# Redesigning a nanobody against a phage head closure protein

The target is a phage head closure protein from Bacillota: MIYKRPIAIEKLNLETEKWEDYLPLVHSNVNKSKGDSEYLNAGALQNKSEKVFKVRYNPMLKAIDGNTQLYRIIFDGQNYNIVGYDDFEERHQEVRLLGVR

The starting nanobody, numbered sequentially along its chain, is: QVQLQESGGGLVQPGSSLRLSCAASGFTFDDYFMHWVRQAPGKGPEWVSSINQKRGYINYATSVKGRFSISRDNPSKTLYLQMNSLRPEDSAVYYCARFNNGGGSRNEKAIAYRGQGTQVTVSS

Predicted complex (target, then binder):
């Protein structure tokens, strides 16, 4: 996997109410998600941009698992809410972060 | 002016249910993830739950998963938190919040707006 697209990951400090640096530079492979078209009965519109950010495993990424709303991705000048974390088969090789705007 | 008003709190016994509401005005409610945050006396604020604009992405803190249910009604600009099986440790002031997810500076407050809160007290 080639990781050429730089991203930053920030963490929300609920006491100060500010986004703080968490991983200020991470190289990623970024792909469009397929979207969530199977939610037709919910009446939801697809987000303008869903992206899967694939990054090399780093022990600091584990903190995002189960806490995704406390972290955001900055990519190409845009803020993405993290709504998914996947460490494929817990191999600690590649982490996939699902980001939505 | 952006306004968020929480309501529905109260004094209840353990095992009870409450439904919190948050009335939003002054911004395009449909364009924002909405969140519940709570703060017990002498403790820091704790994220409880979040819901996206329209896509059904919903997350909960581990401490409330399975007991609390977040929902929203975009036409009425209202956010809800259904709280079931309440425990004494759920006692807190509950705030609804809109995070600042725009393209602003990193120095901007992340919780751009929250209401005054509604008190939930669970005691036997």

All structures and binding outcomes here are computed predictions, not measurements.

## Round 1: arginine 106 to isoleucine

Replacing the binder's arginine 106 with isoleucine is predicted to reduce affinity, so the starting sequence remains the working design. Arg106, in CDR3, lies against the target's Glu10 and forms salt bridges with it and Asp21. Isoleucine cannot pair with these acids, which may be why the variant has no reliable placement on the target.

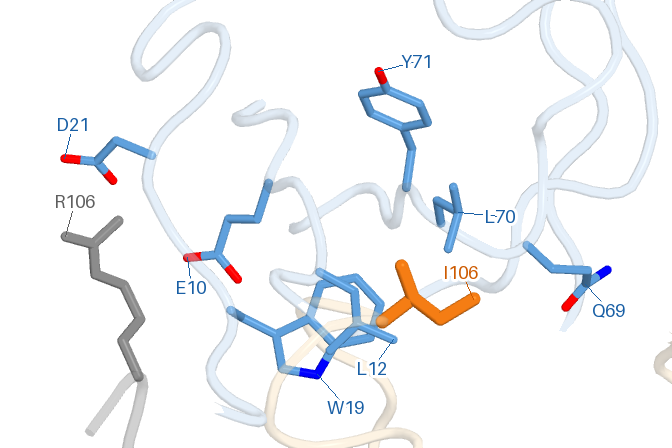
Arginine 106 (gray) to isoleucine (orange), overlaid on the earlier pose, with target residues including Glu10 and Asp21 in blue. Throughout, dashed lines are the polar contacts of just the one model drawn; the description keeps to bonds found in a majority of the models.

## Round 2: tyrosine 57 to alanine, asparagine 101 to arginine, glycine 102 to leucine

The thing to know about tyrosine 57 to alanine, asparagine 101 to arginine and glycine 102 to leucine is that together they weaken the predicted interaction. In the working design, Tyr57 hydrogen-bonds to the target's Glu50 and covers its Val83, Leu98 and Val100. The binder's Asn101 hydrogen-bonds to target Asn81, while Gly102 grazes target Asn79.

The variant finds no convincing pose and is dropped. Uncovering a hydrophobic patch is a plausible cost, but the three effects cannot be separated.

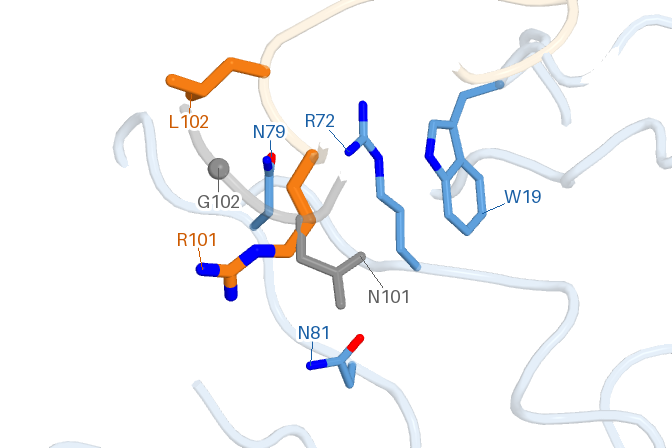
Asparagine 101 to arginine and glycine 102 to leucine, overlaid on the earlier pose, with target Trp19, Arg72, Asn79 and Asn81.

## Round 3: lysine 54, phenylalanine 99 and arginine 106 to tyrosine

It seems that changing lysine 54, phenylalanine 99 and arginine 106 all to tyrosine is unfavorable to modelled binding, and the working design stands. Beforehand, Lys54 rests on the target's Ala44 and Leu45, Phe99 on its Leu12, and Arg106 pairs with its Glu10 and Asp21. Afterward, the pose is too uncertain to read. Losing the charge at 106 may matter again, though either of the other replacements could contribute.

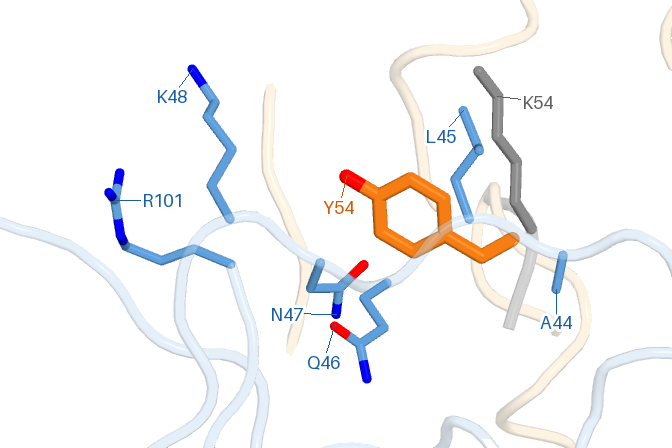
Lysine 54 to tyrosine, overlaid on the earlier pose, with target residues including Ala44 and Leu45.

## Round 4: glutamate 108 to isoleucine

The short version for glutamate 108 to isoleucine: much worse predicted binding. The binder's Glu108 only brushes the target's Glu17 and Lys18, and the variant cannot be placed reliably, so the contacts do not explain the drop. Perhaps a branched, hydrophobic side chain disturbs the shape of CDR3. Glutamate stays.

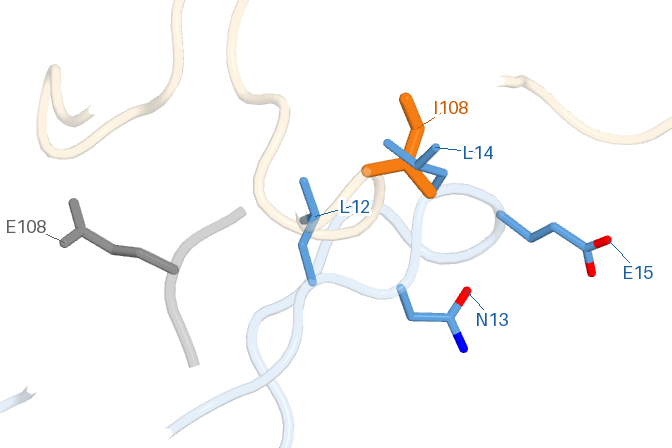
Glutamate 108 to isoleucine, overlaid on the earlier pose, with target Leu12, Asn13, Leu14 and Glu15.

## Round 5: glycine 102 to serine

Here is the call for glycine 102 to serine: computed binding is essentially flat. Serine, like glycine, makes only glancing contact with the target's Asn79. There appears to be room for a small side chain but little for it to do, and the working design keeps glycine.

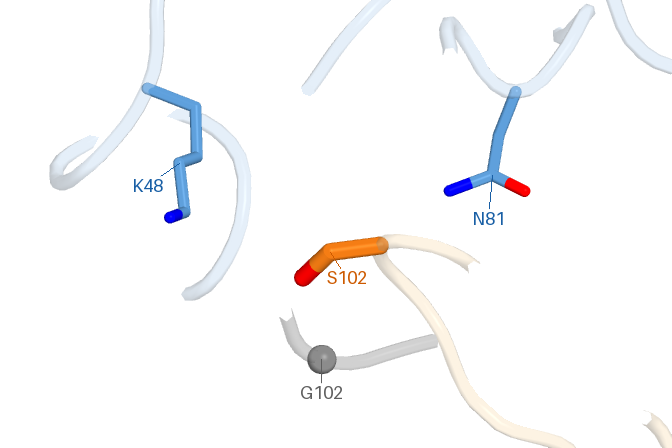
Glycine 102 to serine, with the old binder overlaid on the new pose, alongside target Lys48 and Asn81.

## Round 6: asparagine 52 to arginine, glycine 103 to proline, alanine 110 to threonine

Following asparagine 52 to arginine, glycine 103 to proline and alanine 110 to threonine, the nanobody is predicted to bind more strongly. All three enter the working design. Where Asn52 has no consistent partner, Arg52 forms a salt bridge with the target's Glu50 and leans on its Val100. Position 103 trades a faint contact with target Asn79 for one with target Arg101. Ala110 sits against the target's Leu12 and Trp19 and bonds backbone to backbone with its Glu17, whereas Thr110 merely skims target Glu17 and Lys18.

Elsewhere, the binder's Phe99 and Asn101 gain backbone hydrogen bonds to target Trp19 and Asn81 respectively, and its Ser50 leaves target Gln69. The salt bridge is an attractive explanation, and proline may stiffen CDR3, but no single replacement can take the credit.

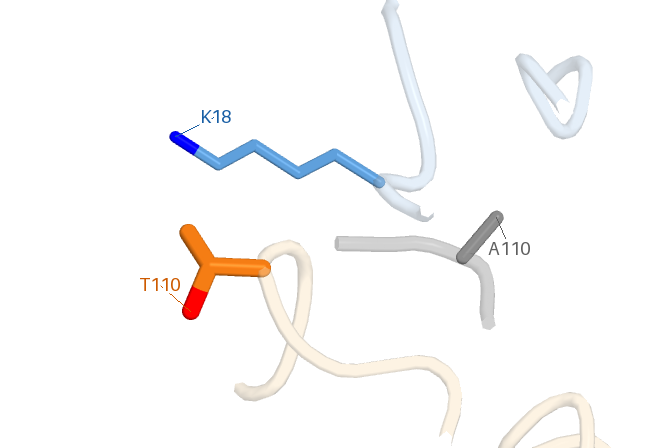
Alanine 110 to threonine, with the old binder overlaid on the new pose, beside target Lys18.

## Round 7: phenylalanine 99 to leucine

The phenylalanine 99 to leucine mutant is computed to be affinity-reducing and is set aside. Phe99 now lies across the target's Leu12 and Leu14, with its backbone bonded to target Trp19. Leucine yields no dependable pose, suggesting that hydrophobicity alone cannot substitute for the ring's size and flat face.

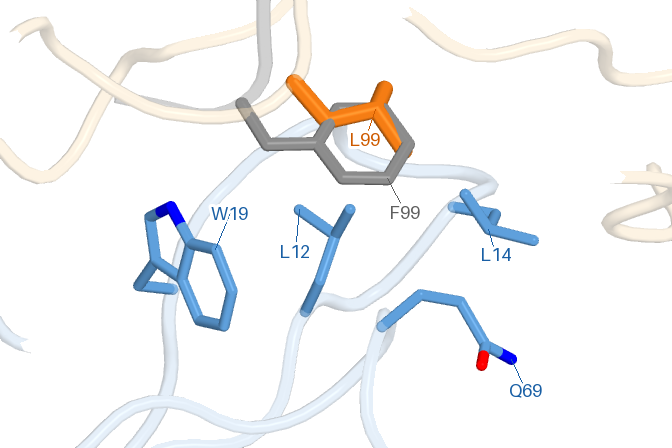
Phenylalanine 99 to leucine, with target Leu12, Leu14, Trp19 and Gln69.

## Round 8: arginine 52 to tyrosine, tyrosine 57 to threonine, threonine 110 to aspartate

The thing to know about arginine 52 to tyrosine, tyrosine 57 to threonine and threonine 110 to aspartate is that they greatly weaken the modelled interaction. None is kept. The set removes Arg52's charge from target Glu50 and Tyr57's ring from target Val83 and Val100. It also puts an acid where Thr110 skims target Glu17 and Lys18. Any of these could hurt, and the variant gives no trustworthy pose to inspect.

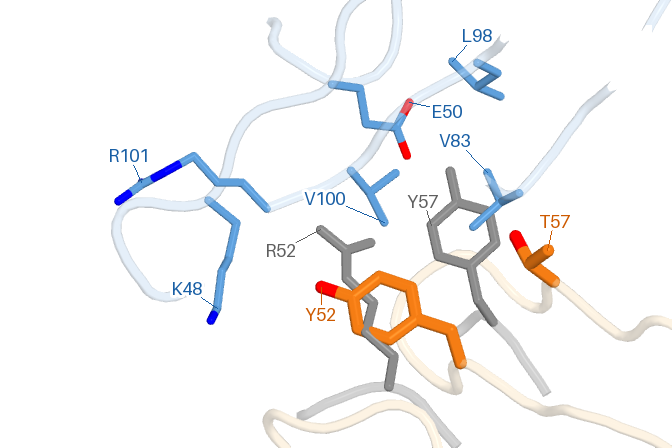
Tyrosine 57 to threonine and arginine 52 to tyrosine, with target residues including Glu50, Val83 and Val100.

## Round 9: alanine 112 to tryptophan

Alanine 112 to tryptophan, placed in the working design, seems unfavorable to predicted binding. Ala112 shares a main-chain hydrogen bond with the target's Glu17, and tryptophan rests against that residue instead. Meanwhile, the binder's Phe99 loses its backbone bond to target Trp19, and Asn101 loses its backbone bond and packing with target Asn81. The bulky ring probably nudges CDR3 out of position. Alanine stays.

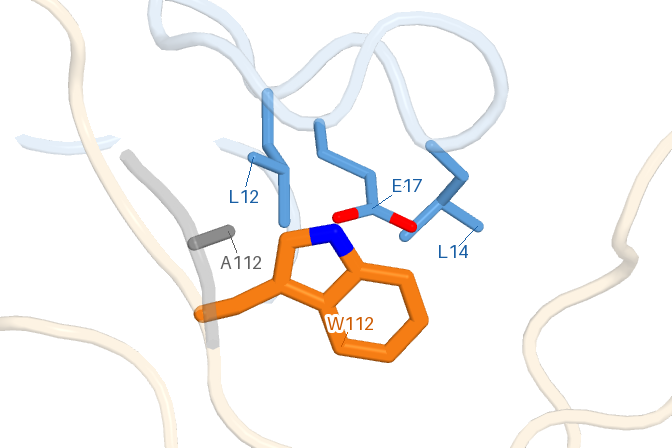
Alanine 112 to tryptophan, with target Leu12, Leu14 and Glu17.

## Round 10: phenylalanine 99 to glycine

The short version for phenylalanine 99 to glycine: binding is expected to be far worse. No side chain remains to cover the target's Leu12 and Leu14, and no clear pose emerges. The penalty exceeds leucine's, consistent with a need to fill this space, although glycine may also loosen the loop. Phe99 is retained.

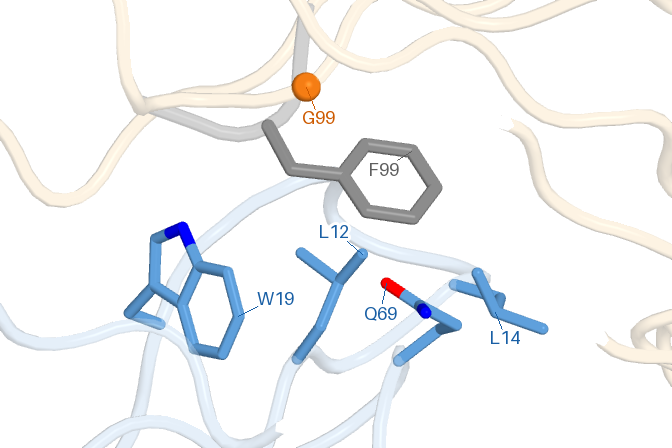
Phenylalanine 99 to glycine, with target Leu12, Leu14, Trp19 and Gln69.

## Round 11: asparagine 100 to leucine

The call for asparagine 100 to leucine is that predicted binding is down, so asparagine stays. Asn100 bonds through its backbone to the target's Arg72, while leucine only grazes that residue and target Trp19. Its binder neighbors suffer too: Phe99 loses its backbone bond to Trp19, and Asn101 loses both its packing there and its backbone bond to target Asn81. The asparagine side chain may help hold this stretch of main chain in shape.

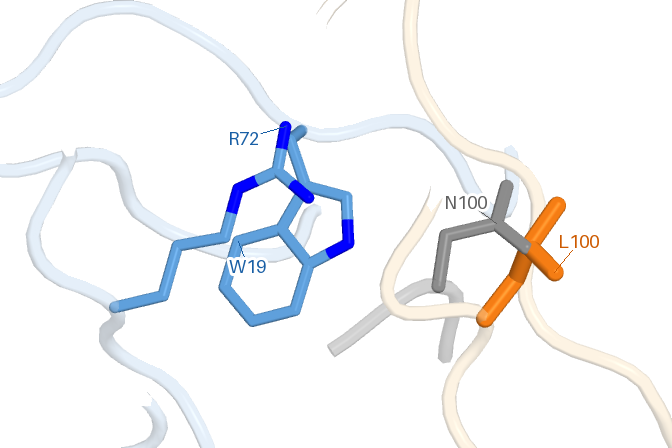
Asparagine 100 to leucine, with target Trp19 and Arg72.

## Round 12: arginine 55 to glycine

Following arginine 55 to glycine, the nanobody is computed to bind more strongly, and this becomes the working design. Although Arg55 pairs with target Glu50 in the starting complex, by now it has no lasting contact, and glycine makes none either. The binder's Ile111 gains packing against target Trp19, while Arg52 loses its contact with target Val100. The benefit looks indirect. Glycine may ease the CDR2 turn, or remove a charge made redundant by Arg52.

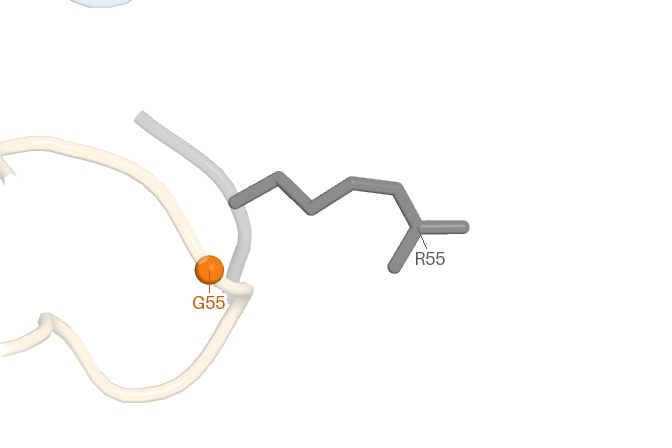
Arginine 55 to glycine, with no target residue near enough to be drawn.

## Round 13: asparagine 101 to threonine

The asparagine 101 to threonine mutant is predicted to be roughly affinity-neutral and is not carried forward. Both residues nestle against the target's Trp19, Arg72 and Asn81 and hydrogen-bond to Asn81, so either small polar side chain seems adequate. Along the loop, Asn107 gains hydrogen bonds to target Asn79 and the Gly77 backbone, and Lys109 gains a salt bridge to target Asp21. The binder's Ser105 loses its backbone bond to Asn79, and the rearrangement brings no clear advantage.

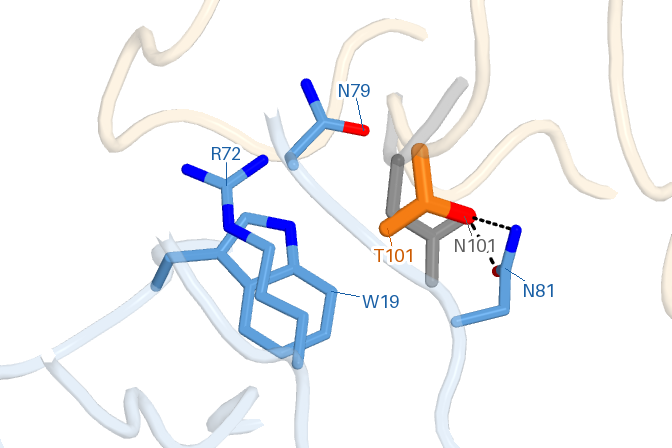
Asparagine 101 to threonine, with target Trp19, Arg72, Asn79 and Asn81.

## Round 14: phenylalanine 33 to alanine, asparagine 59 to arginine, alanine 112 to aspartate

What matters about phenylalanine 33 to alanine, asparagine 59 to arginine and alanine 112 to aspartate is that they sharply weaken the predicted interaction. In the working design, Phe33 of CDR1 covers the target's Asn81, Val83 and Val100, Asn59 brushes its Thr68 and Gln69, and Ala112 touches its Glu17.

The variant has no well-defined pose and is discarded. Losing the ring and placing an acid beside target Glu17 are both plausible causes, as is the bulk of arginine, but none is tested alone.

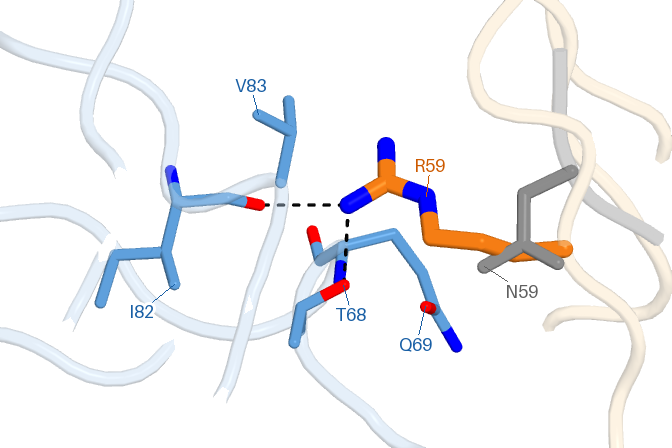
Asparagine 59 to arginine, with target Thr68, Gln69, Ile82 and Val83.

## Round 15: glycine 102 to leucine

It seems that glycine 102 to leucine, on its own, is highly unfavorable to modelled binding. The backbone bond to target Asn79 survives, but the nanobody shifts. Its Phe99 loses the backbone bond to target Trp19, and Asn101 no longer packs against target Arg72 and Asn81. Since serine is tolerated in the starting design, the likely problem is leucine's size. Glycine stays.

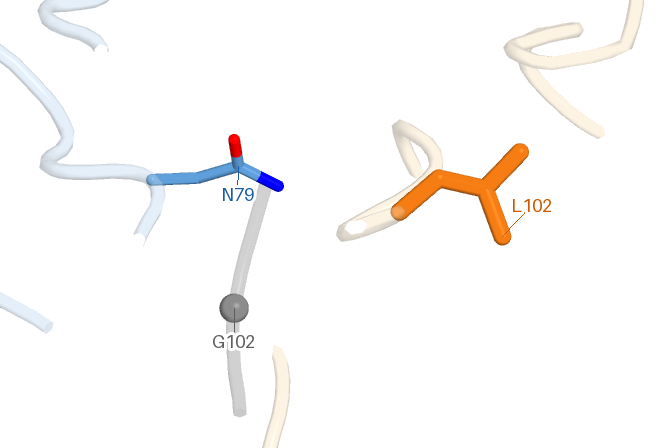
Glycine 102 to leucine, with the old binder overlaid on the new pose, beside target Asn79.

## Round 16: lysine 54 to asparagine

The short version for lysine 54 to asparagine: better predicted binding, and the replacement is kept. Neither residue holds a steady contact with the target at this stage. Elsewhere, the binder's Arg52 gains a hydrogen bond to the backbone of target Arg101, Asn107 gains one to the backbone of target Asn79, and Lys109 pairs with target Asp21. Against that, Asn101 comes off target Trp19 and Ser105 loses its backbone bond to target Asn79. Shedding another positive charge may help CDR2 settle, though no direct contact explains the gain.

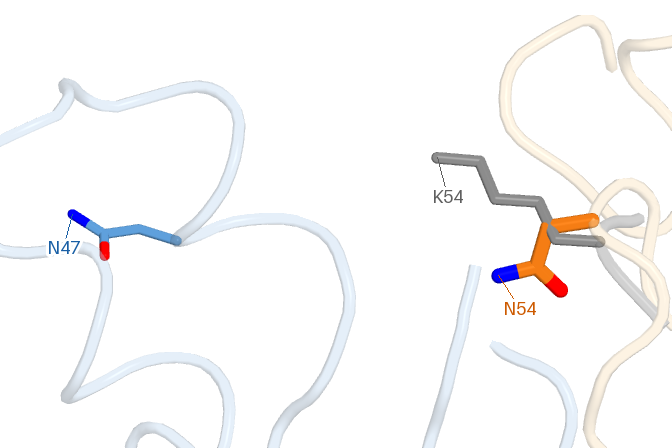
Lysine 54 to asparagine, with target Asn47.

## The resulting design and what the target wants

The best design overall combines asparagine 52 to arginine, lysine 54 to asparagine, arginine 55 to glycine, glycine 103 to proline and alanine 110 to threonine. It is predicted to bind far better than the start, with a confidently modelled interface.

Its sequence is: QVQLQESGGGLVQPGSSLRLSCAASGFTFDDYFMHWVRQAPGKGPEWVSSIRQNGGYINYATSVKGRFSISRDNPSKTLYLQMNSLRPEDSAVYYCARFNNGPGSRNEKTIAYRGQGTQVTVSS

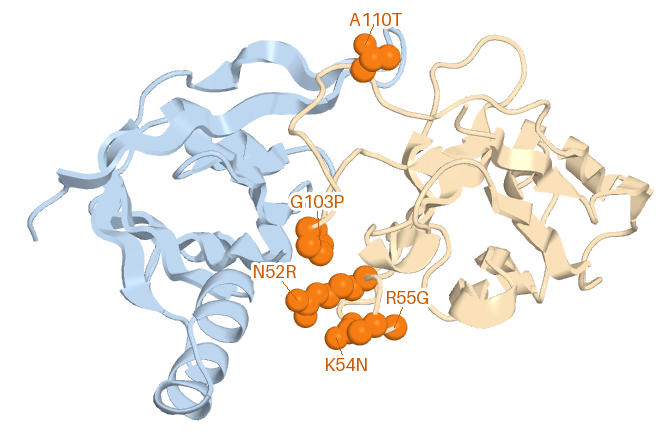
The final complex, with the target pale blue, the binder pale orange and side chains that differ from the start as orange spheres.

The predictions favor aromatic rings over the target's hydrophobic patches. The clearest case is the binder's Phe99 on target Leu12 and Leu14. Phe33 and Tyr57 cover the area around target Val83 and Val100, though they are changed only in combinations. In CDR2, the favored arrangement has Arg52 paired with target Glu50 and small, uncharged residues at 54 and 55.

In CDR3, the predictions favor preserving the main-chain hydrogen bonds to the target's Glu17, Trp19, Arg72 and Asn79. That appears to mean keeping Asn100 and Glu108, a small polar residue at 101 facing target Asn81, and little bulk at 102 and 112. Positive side chains suit the nearby acids, with the binder's Lys109 meeting target Glu10 and Asp21 and its framework Arg114 meeting target Glu17. Arg106 also seems worth keeping, although its salt bridges are absent from the final model.

The predictions argue against shrinking the interface aromatics and against putting large hydrophobic side chains at small or polar CDR3 positions, even where the existing residue hardly reaches the target.